# Nanobody variants against a chemoreceptor zinc-binding domain

Target, a chemoreceptor zinc-binding domain-containing protein from Pseudomonadota: MDAETIGKDNCCQLGVWLYGEGKLKYSAKPEFGAIIQKHKAFHAEAGKIARLINSNQYALAEEEMGTGTPYSQASSAVGAAIIAFKRHL

Starting nanobody: QLQLVESGGGLVQPGGSLRLSCEASGFTDNIIIDYWYRQAPGKQRELVAFIWSGGRTDLADSVKGRFTISRDNAKNTVYLQMNSLRPEDTAIYYCVTLAILGGSYEDYWGKGTPVTVSS

A model of the two together, with the target as the first chain:
């Protein structure tokens, strides 16, 4: 899988909503902006994992997706931002 | 050099029409979505419409049925057709392009084109 493609934040259904209909409706809400920021950070971390895979470093890629890694922390931050956004609707 | 140039703004009476154009230069096949924003004096900037590179569009509720967004890919130009204009549509209108540069999404803003709807 192309590391540049994985690192792009429009390659998932959340990204499509964030840059389209979500932005149209909620762009003024700070909690919506937080989702965008965390989503961008998550895709940056995912891109790092993809680069490890593309260089055949499969064991390191698996390790870097585990609990406590920057990847897993960024994933959790997206979820937390979505929860906070829903609480302020 | 990446540039967006808006045109087509001006003074128009209520009920009138204007067509805004936004010509993009320096972008290759890296455009993801184009937006039209507007900002009235003393108000926050608001998103008015978007068009994905694949053609899917939507508009803010305040302008649905009156405005239409479209793109001419051969000219790298996005249009906002504004019909049945009202005084509350008075604003500076900005085109914005979200594009991929260096692996990340970047927003590029035009300088804006003013629209005044007044008797």
């Amino acid at each position: 899988m192309d590391a540049e493609t994985i690192g792009k934040d429009n390659c998932c259904q959340l990204g499509v909503w964030l840059y389209g209909e979500g932005k149209l409706k909620y762009s003024a809400k700070p909690e919506f902006g937080a989702i965008i920021q965390k989503h961008k950070a998550f895709h940056a971390e995912a891109g790092k994992i993809a680069r490890l895979i593309n260089s055949n470093q499969y064991a390191l890629a698996e390790e870097e997706m585990g609990t406590g890694t920057p990847y897993s922390q960024a994933s959790s931050a997206v979820g937390a931002a979505i929860i906070a956004f829903k609480r302020h609707l | 050099q990446l540039q967006l140039v808006e045109s087509g703004g001006g003074l128009v009476q209520p009920g009138g029409s204007l067509r805004l154009s936004c010509e993009a230069s320096g972008f290759t096949d890296n455009i993801i979505i184009d937006y039209w924003y507007r900002q009235a004096p003393g108000k926050q900037r608001e998103l008015v419409a978007f068009i994905w590179s694949g053609g899917r569009t939507d508009l803010a509720d305040s302008v649905k049925g009156r405005f239409t967004i479209s793109r001419d890919n051969a000219k790298n130009t996005v249009y906002l057709q504004m019909n049945s204009l009202r005084p509350e549509d008075t604003a500076i209108y900005y085109c914005v392009t979200l594009a991929i540069l260096g692996g990340s999404y970047e927003d590029y803003w035009g300088k804006g084109t003013p629209v005044t709807v007044s008797s």

The site was largely helical, spanning target residues G15 to A28 and K40 to R51. The nanobody's Y35, W52, L98 and Y105 surrounded target Y19, while its L47, F50 and D58 met target L24. Numbering is sequential along each chain and follows no antibody scheme. All structures and binding effects were computed, not measured.

## Around target Y19 and E21

The first design changed L to F at position 98, where leucine rested against target Y19. This was predicted to destabilize the complex severely relative to the start. No reliable pose emerged, so crowding by the larger ring is only a possible explanation.

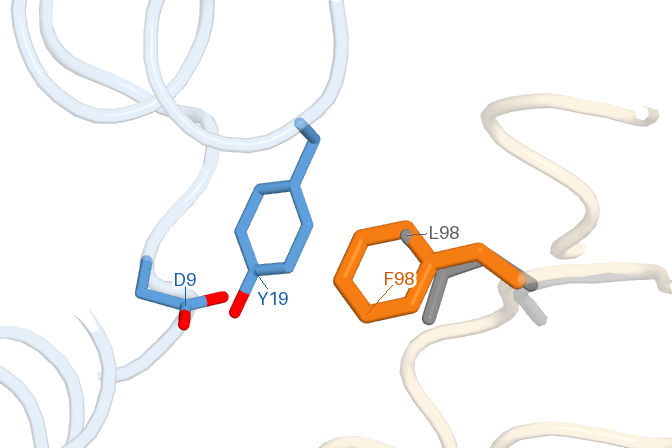
L (gray) to F (orange) at position 98, laid onto the earlier pose, with target D9 and Y19 (blue). Here and below, any dashes link polar atoms that lie close in one sampled model; the description keeps to bonds found in a majority of the models.

Again from the start came F to N at position 50, D to I at position 58 and L to W at position 98. Binder F50 had covered target G20, E21 and L24, D58 had adjoined E21 and L24, and L98 had met Y19. The design greatly underperformed in silico. It could not be placed reliably, and no single substitution can be blamed.

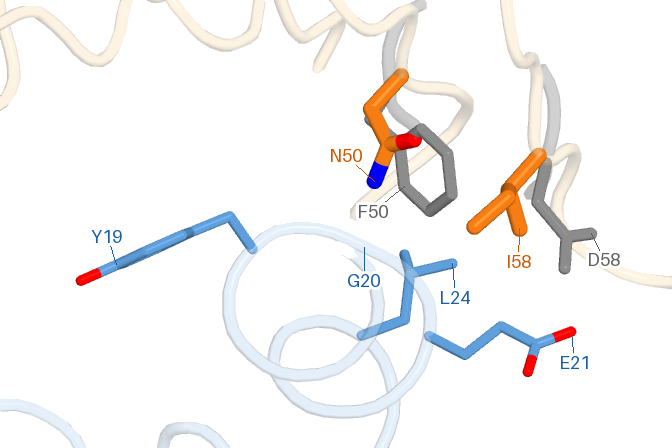
D to I at position 58 and F to N at position 50, with target Y19, G20, E21 and L24.

The next design combined W to H at position 52, D to G at position 58 and G to L at position 103. Binder W52 had touched target V16 and Y19, D58 had sat near E21, and G103 had lacked a steady partner. The combination outperformed the start in silico and became the best design so far. The pose shifted, with binder L103 reaching target G47 and R51 and H52 keeping only V16. The added packing, relief of repulsion from target E21, or both may have helped.

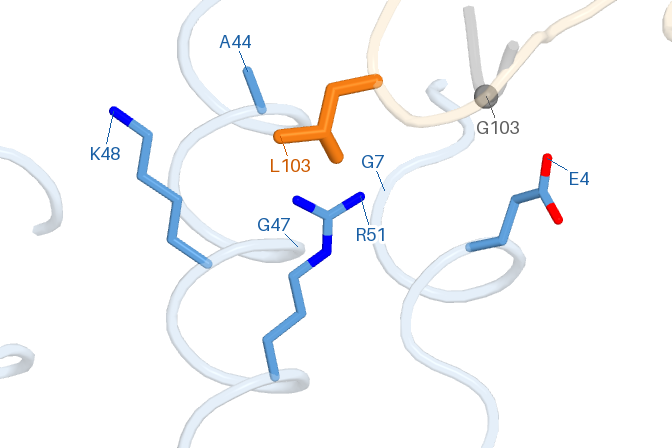
G to L at position 103, with target A44, G47, K48 and R51.

G to E at position 58 replaced a glycine that only grazed target L24. It was predicted to be very damaging. The model gave no dependable pose, but restoring an acid near target E21 plausibly brought repulsion back.

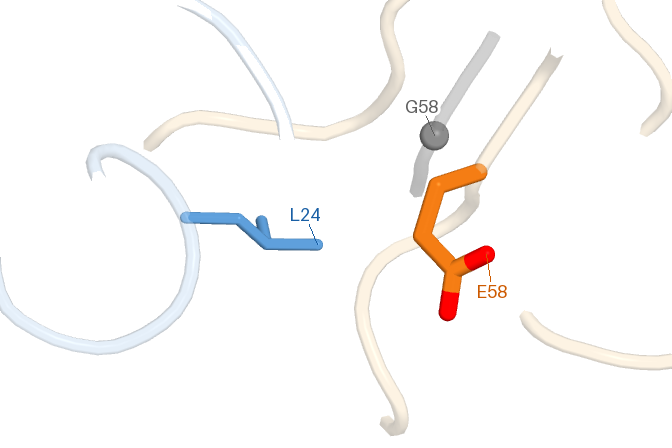
G to E at position 58, with target L24.

## CDR3 and target H43

Binder I100 lay against target K8. Changing I to E at position 100 was predicted to stabilize the complex, and was carried forward. The glutamate hydrogen-bonded to target H43, and binder L103 gained contact with target K48. A carboxylate probably suited this spot because it can accept a hydrogen bond, which isoleucine's side chain cannot.

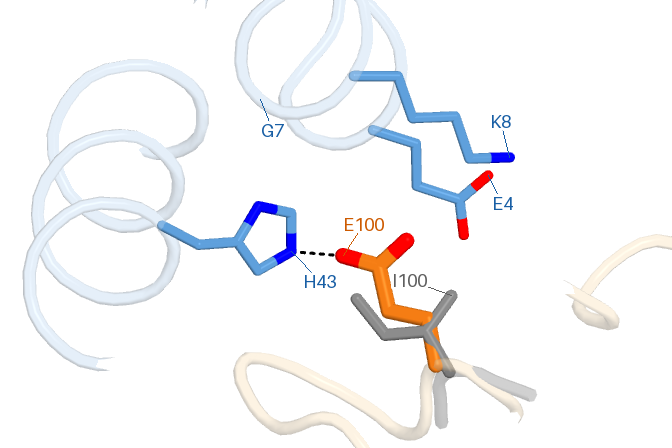
I to E at position 100, with target K8 and H43.

R to K at position 56 came with Y to L at position 105. The arginine had formed a salt bridge with target E21, and the tyrosine had touched target Y19 and H43. The pair was predicted to be advantageous, and both were kept. Binder K56 only skimmed target V16 and E21, while L105 fitted against target Y19, K40 and H43. A better fit there may have outweighed the lost salt bridge, though neither substitution was tested alone.

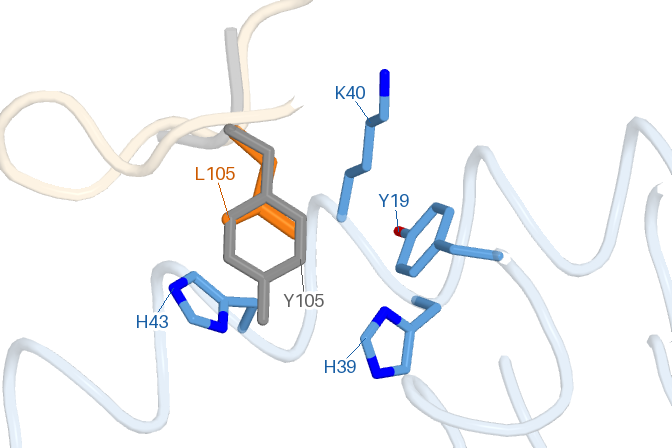
Y to L at position 105, with target Y19, K40 and H43.

## CDR2 and target V16 to L24

F to S at position 50 was paired with G to A at position 58. The ring had covered target G20, E21 and L24, and the glycine had brushed the latter two. In silico, this underperformed the best design so far. Both new residues made only faint contacts, suggesting that alanine could not make up for the missing aromatic surface.

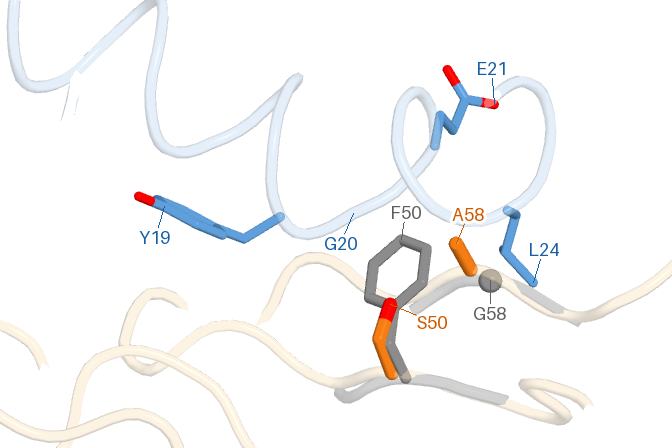
F to S at position 50 and G to A at position 58, with target Y19, G20, E21 and L24.

H to W at position 52 restored the starting residue where histidine touched only target V16. The change was predicted to stabilize the complex and joined the best design so far. Tryptophan reached both V16 and Y19 of the target, presumably because its larger ring system could span them.

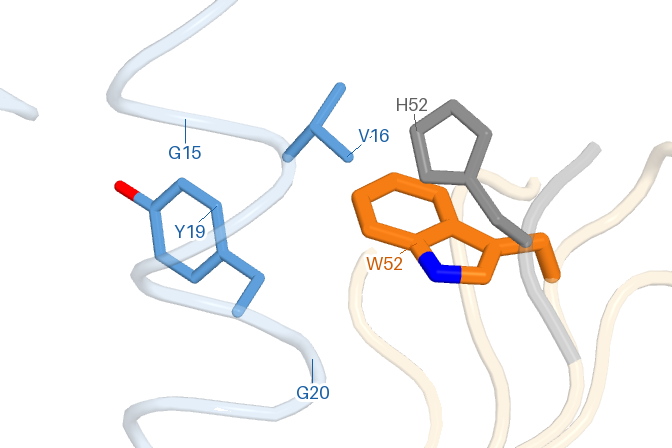
H to W at position 52, with target V16 and Y19.

L to M at position 59 altered a residue in marginal contact with target L24. It was predicted to be tolerated, with no real gain, so leucine stayed. Methionine made equally little contact, as might be expected at the edge of the interface.

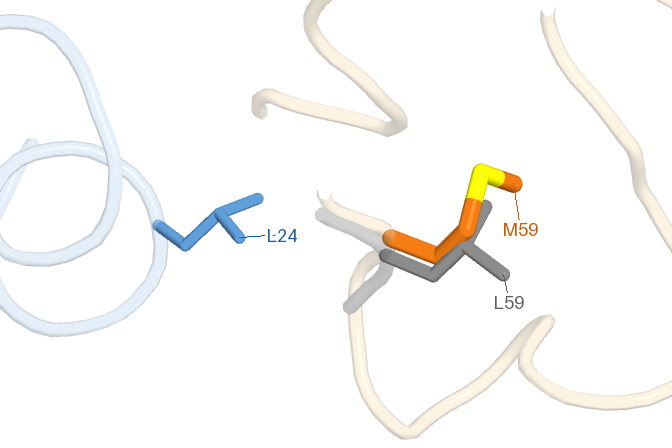
L to M at position 59, with target L24.

## Packing across both helices

L to Y at position 98 again replaced the leucine beside target Y19. The prediction was strongly damaging. Although tyrosine hydrogen-bonded to target D9 and Y19, binder E100 lost target H43 and approached the like-charged E4, and binder L103 lost target A44 and G47. The ring apparently won local bonds by displacing the rest of the loop.

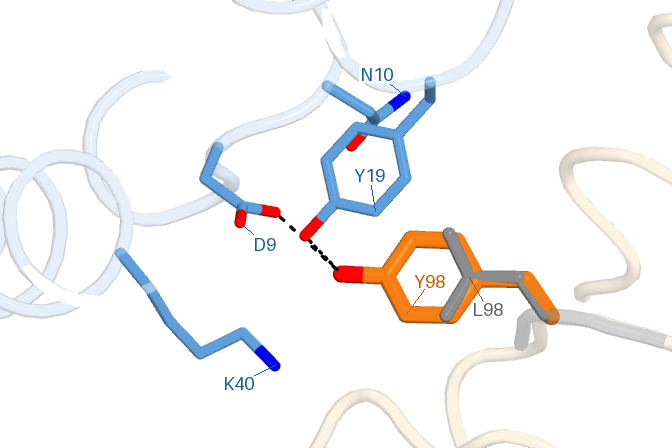
L to Y at position 98, with the old binder laid onto the new pose, near target D9 and Y19.

L to D at position 103 accompanied L to V at position 105. The first leucine had lain along target A44, G47, K48 and R51, the second against target Y19, K40 and H43. This design underperformed by a wide margin in silico. Binder D103 formed a salt bridge with target R51, but V105 scarcely reached the target, and binder D107 lost its bridge to target K40. The new charge pair seemingly could not repay those losses.

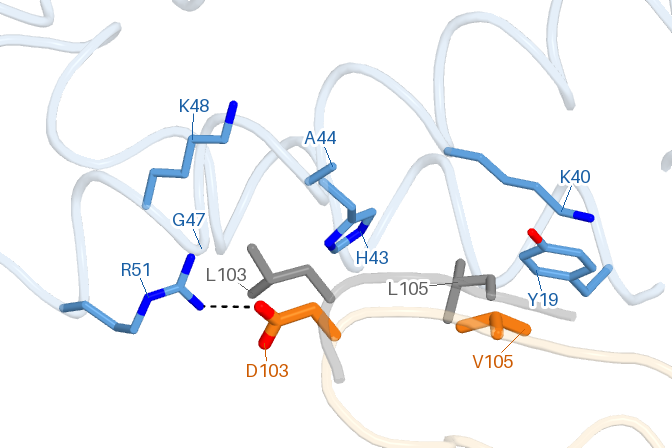
L to D at position 103 and L to V at position 105, with target Y19, K40 and R51.

F to K at position 50 and G to R at position 58 replaced the ring over target G20, E21 and L24 and the glycine skirting that patch. Together they were predicted to destabilize the complex greatly. No trustworthy pose was found, but any attraction to target E21 was probably outweighed by lost packing or added bulk.

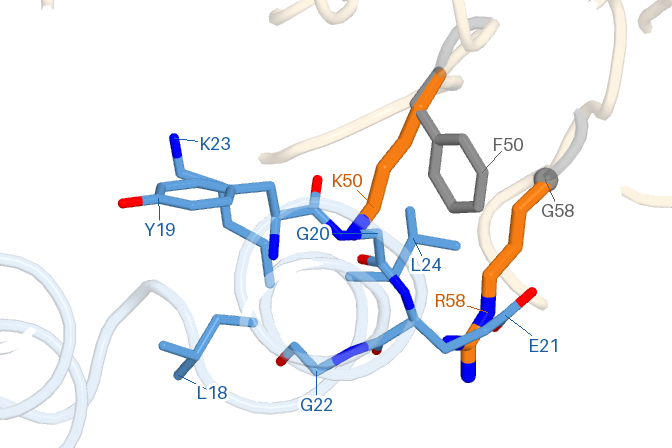
F to K at position 50 and G to R at position 58, laid onto the earlier pose, with target G20, E21 and L24.

L to V at position 105 was then made alone, shortening the side chain that met target Y19, K40 and H43. It was predicted to be highly damaging. Valine made only glancing contacts, binder E100 lost target H43, and binder L103 lost target A44 and K48. Leucine's reach likely helped seat the whole loop.

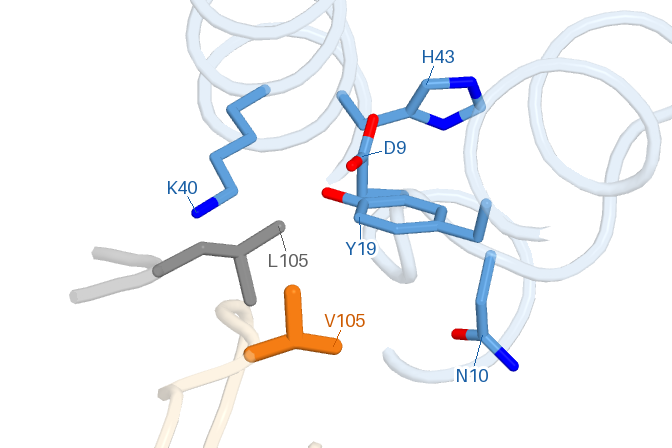
L to V at position 105, with target Y19, K40 and H43.

F to G at position 50 removed the side chain covering target G20, E21 and L24. In silico, the design severely underperformed. It had no reliable pose, consistent with the ring serving as an anchor, though glycine may also have loosened the backbone.

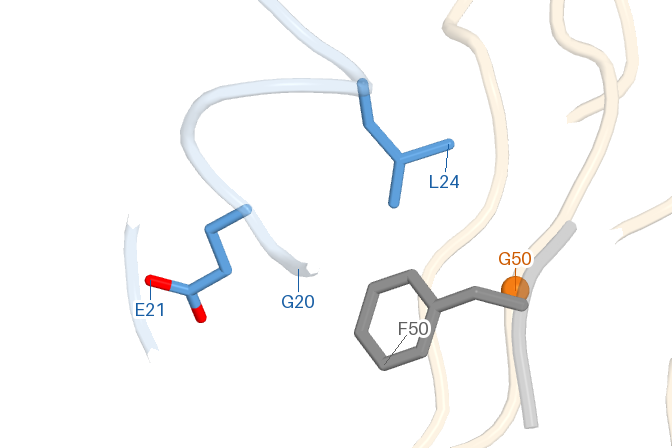
F to G at position 50, with target G20, E21 and L24.

Next came E to M at position 100 and L to Y at position 105. The glutamate had bonded to target H43, and the leucine had touched target Y19, K40 and H43. A large destabilization was predicted. Methionine found no steady partner, while tyrosine hydrogen-bonded to target H43 but lacked the K40 contact. Either loss could have contributed.

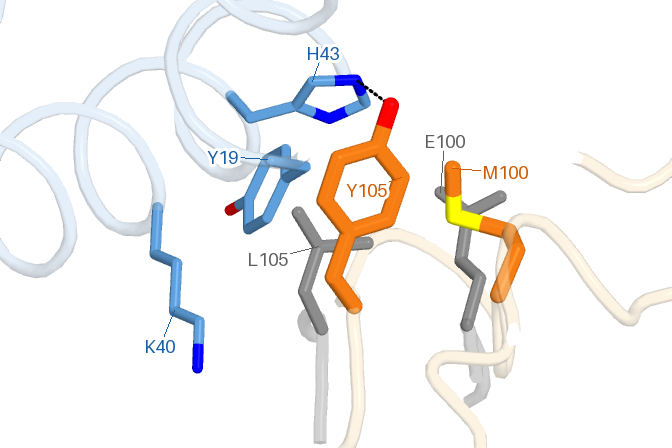
L to Y at position 105 and E to M at position 100, with target Y19, K40 and H43.

Another design combined Y to F at position 35, F to S at position 50 and L to R at position 103. Binder Y35 had hydrogen-bonded to the backbone of target Y19, F50 had covered the target's G20 patch, and L103 had lain along target A44 to R51. The set was predicted to be very damaging. With no dependable pose, the missing hydroxyl, the missing ring and repulsion from target K48 and R51 all remained possible causes.

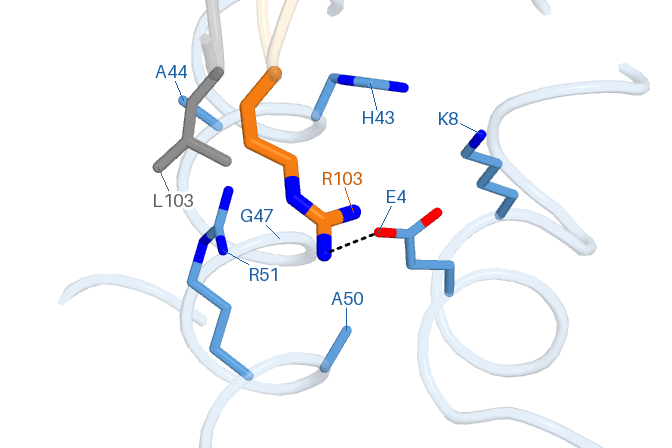
L to R at position 103, with target A44, G47 and R51.

F to W at position 50, G to F at position 58 and L to F at position 105 enlarged two residues facing target E21 and L24 and one facing target Y19, K40 and H43. The result underperformed heavily in silico. The model could not settle on a placement, perhaps because the rings overfilled the interface.

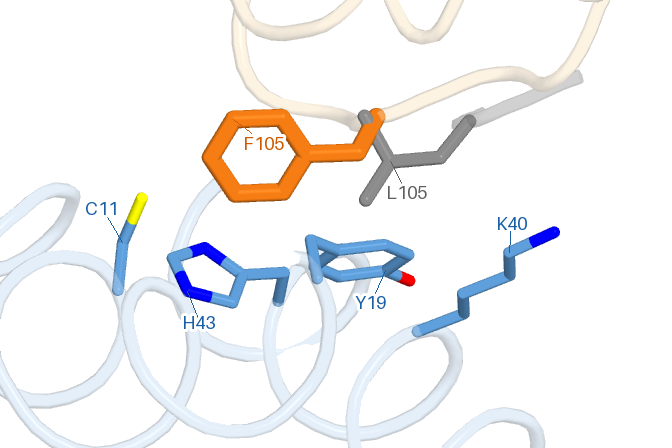
L to F at position 105, with target Y19, K40 and H43.

## CDR3 and target R51

L to Y at position 98 was combined with G to D at position 102. The leucine had contacted target Y19, and the glycine had grazed target R51. The pair was predicted to destabilize the complex sharply. Aspartate formed no salt bridge, and although tyrosine bonded to target Y19, binder E100 and L103 again lost contacts. The resemblance to Y98 alone pointed toward the tyrosine.

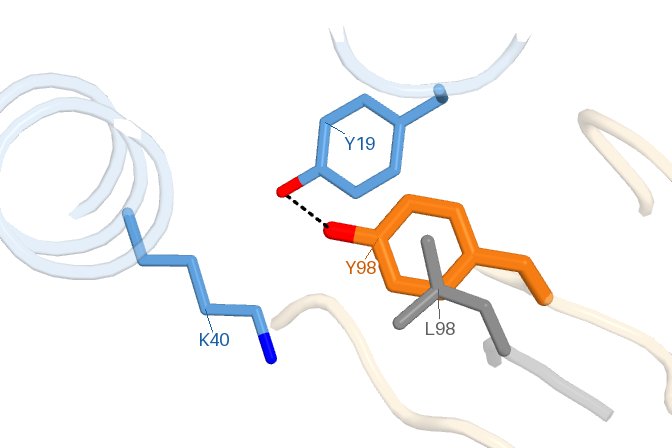
L to Y at position 98, with target Y19 and K40.

L to F at position 103 enlarged the residue lying along target A44, G47, K48 and R51. It was predicted to be tolerated but about neutral, so leucine was retained. Phenylalanine kept those contacts and added a backbone hydrogen bond with target H43, suggesting that this surface had room for either hydrophobic side chain.

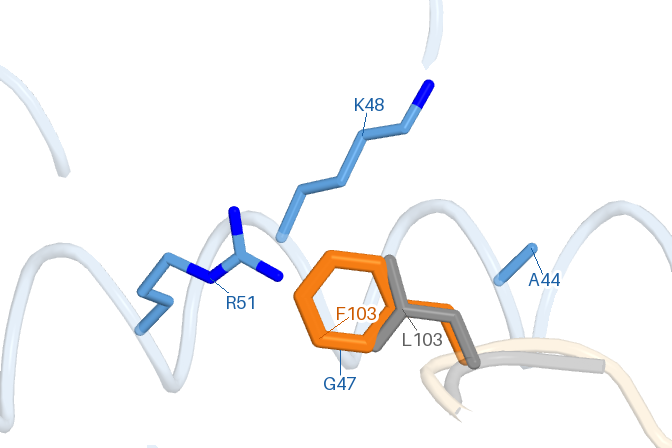
L to F at position 103, with target A44, G47, K48 and R51.

## The whole interface

The best design overall: QLQLVESGGGLVQPGGSLRLSCEASGFTDNIIIDYWYRQAPGKQRELVAFIWSGGKTGLADSVKGRFTISRDNAKNTVYLQMNSLRPEDTAIYYCVTLAELGLSLEDYWGKGTPVTVSS

It carried R to K at position 56, D to G at position 58, I to E at position 100, G to L at position 103 and Y to L at position 105. It far outperformed the start in silico, with a confidently modelled interface.

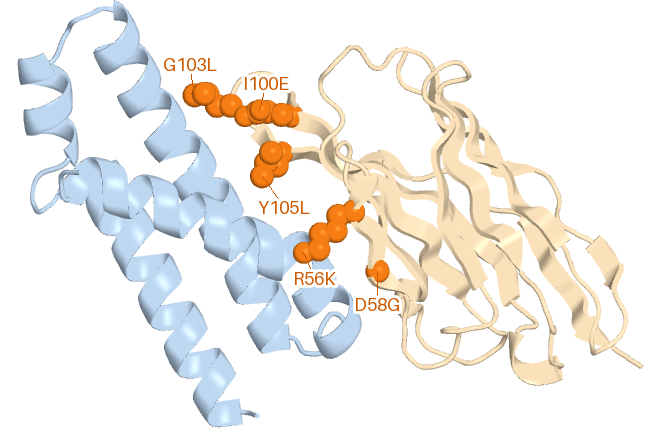
The final complex, with the target pale blue, the binder pale orange and side chains that differ from the start as orange spheres.

The predictions favor enclosing target Y19 with binder Y35, W52, L98 and L105, while binder F50 covers target G20, E21 and L24 and binder L47 meets target K23 and L24. Along the other helix, they favor glutamate at position 100 for target H43, leucine or phenylalanine at position 103 for target A44 to R51, and a salt bridge from binder D107 to target K40.

They disfavor aromatic rings at position 98, a shorter side chain at position 105, an acid at position 58 and the loss of phenylalanine at position 50. In these models, a new hydrogen bond or salt bridge did not pay when the surrounding packing was lost with it.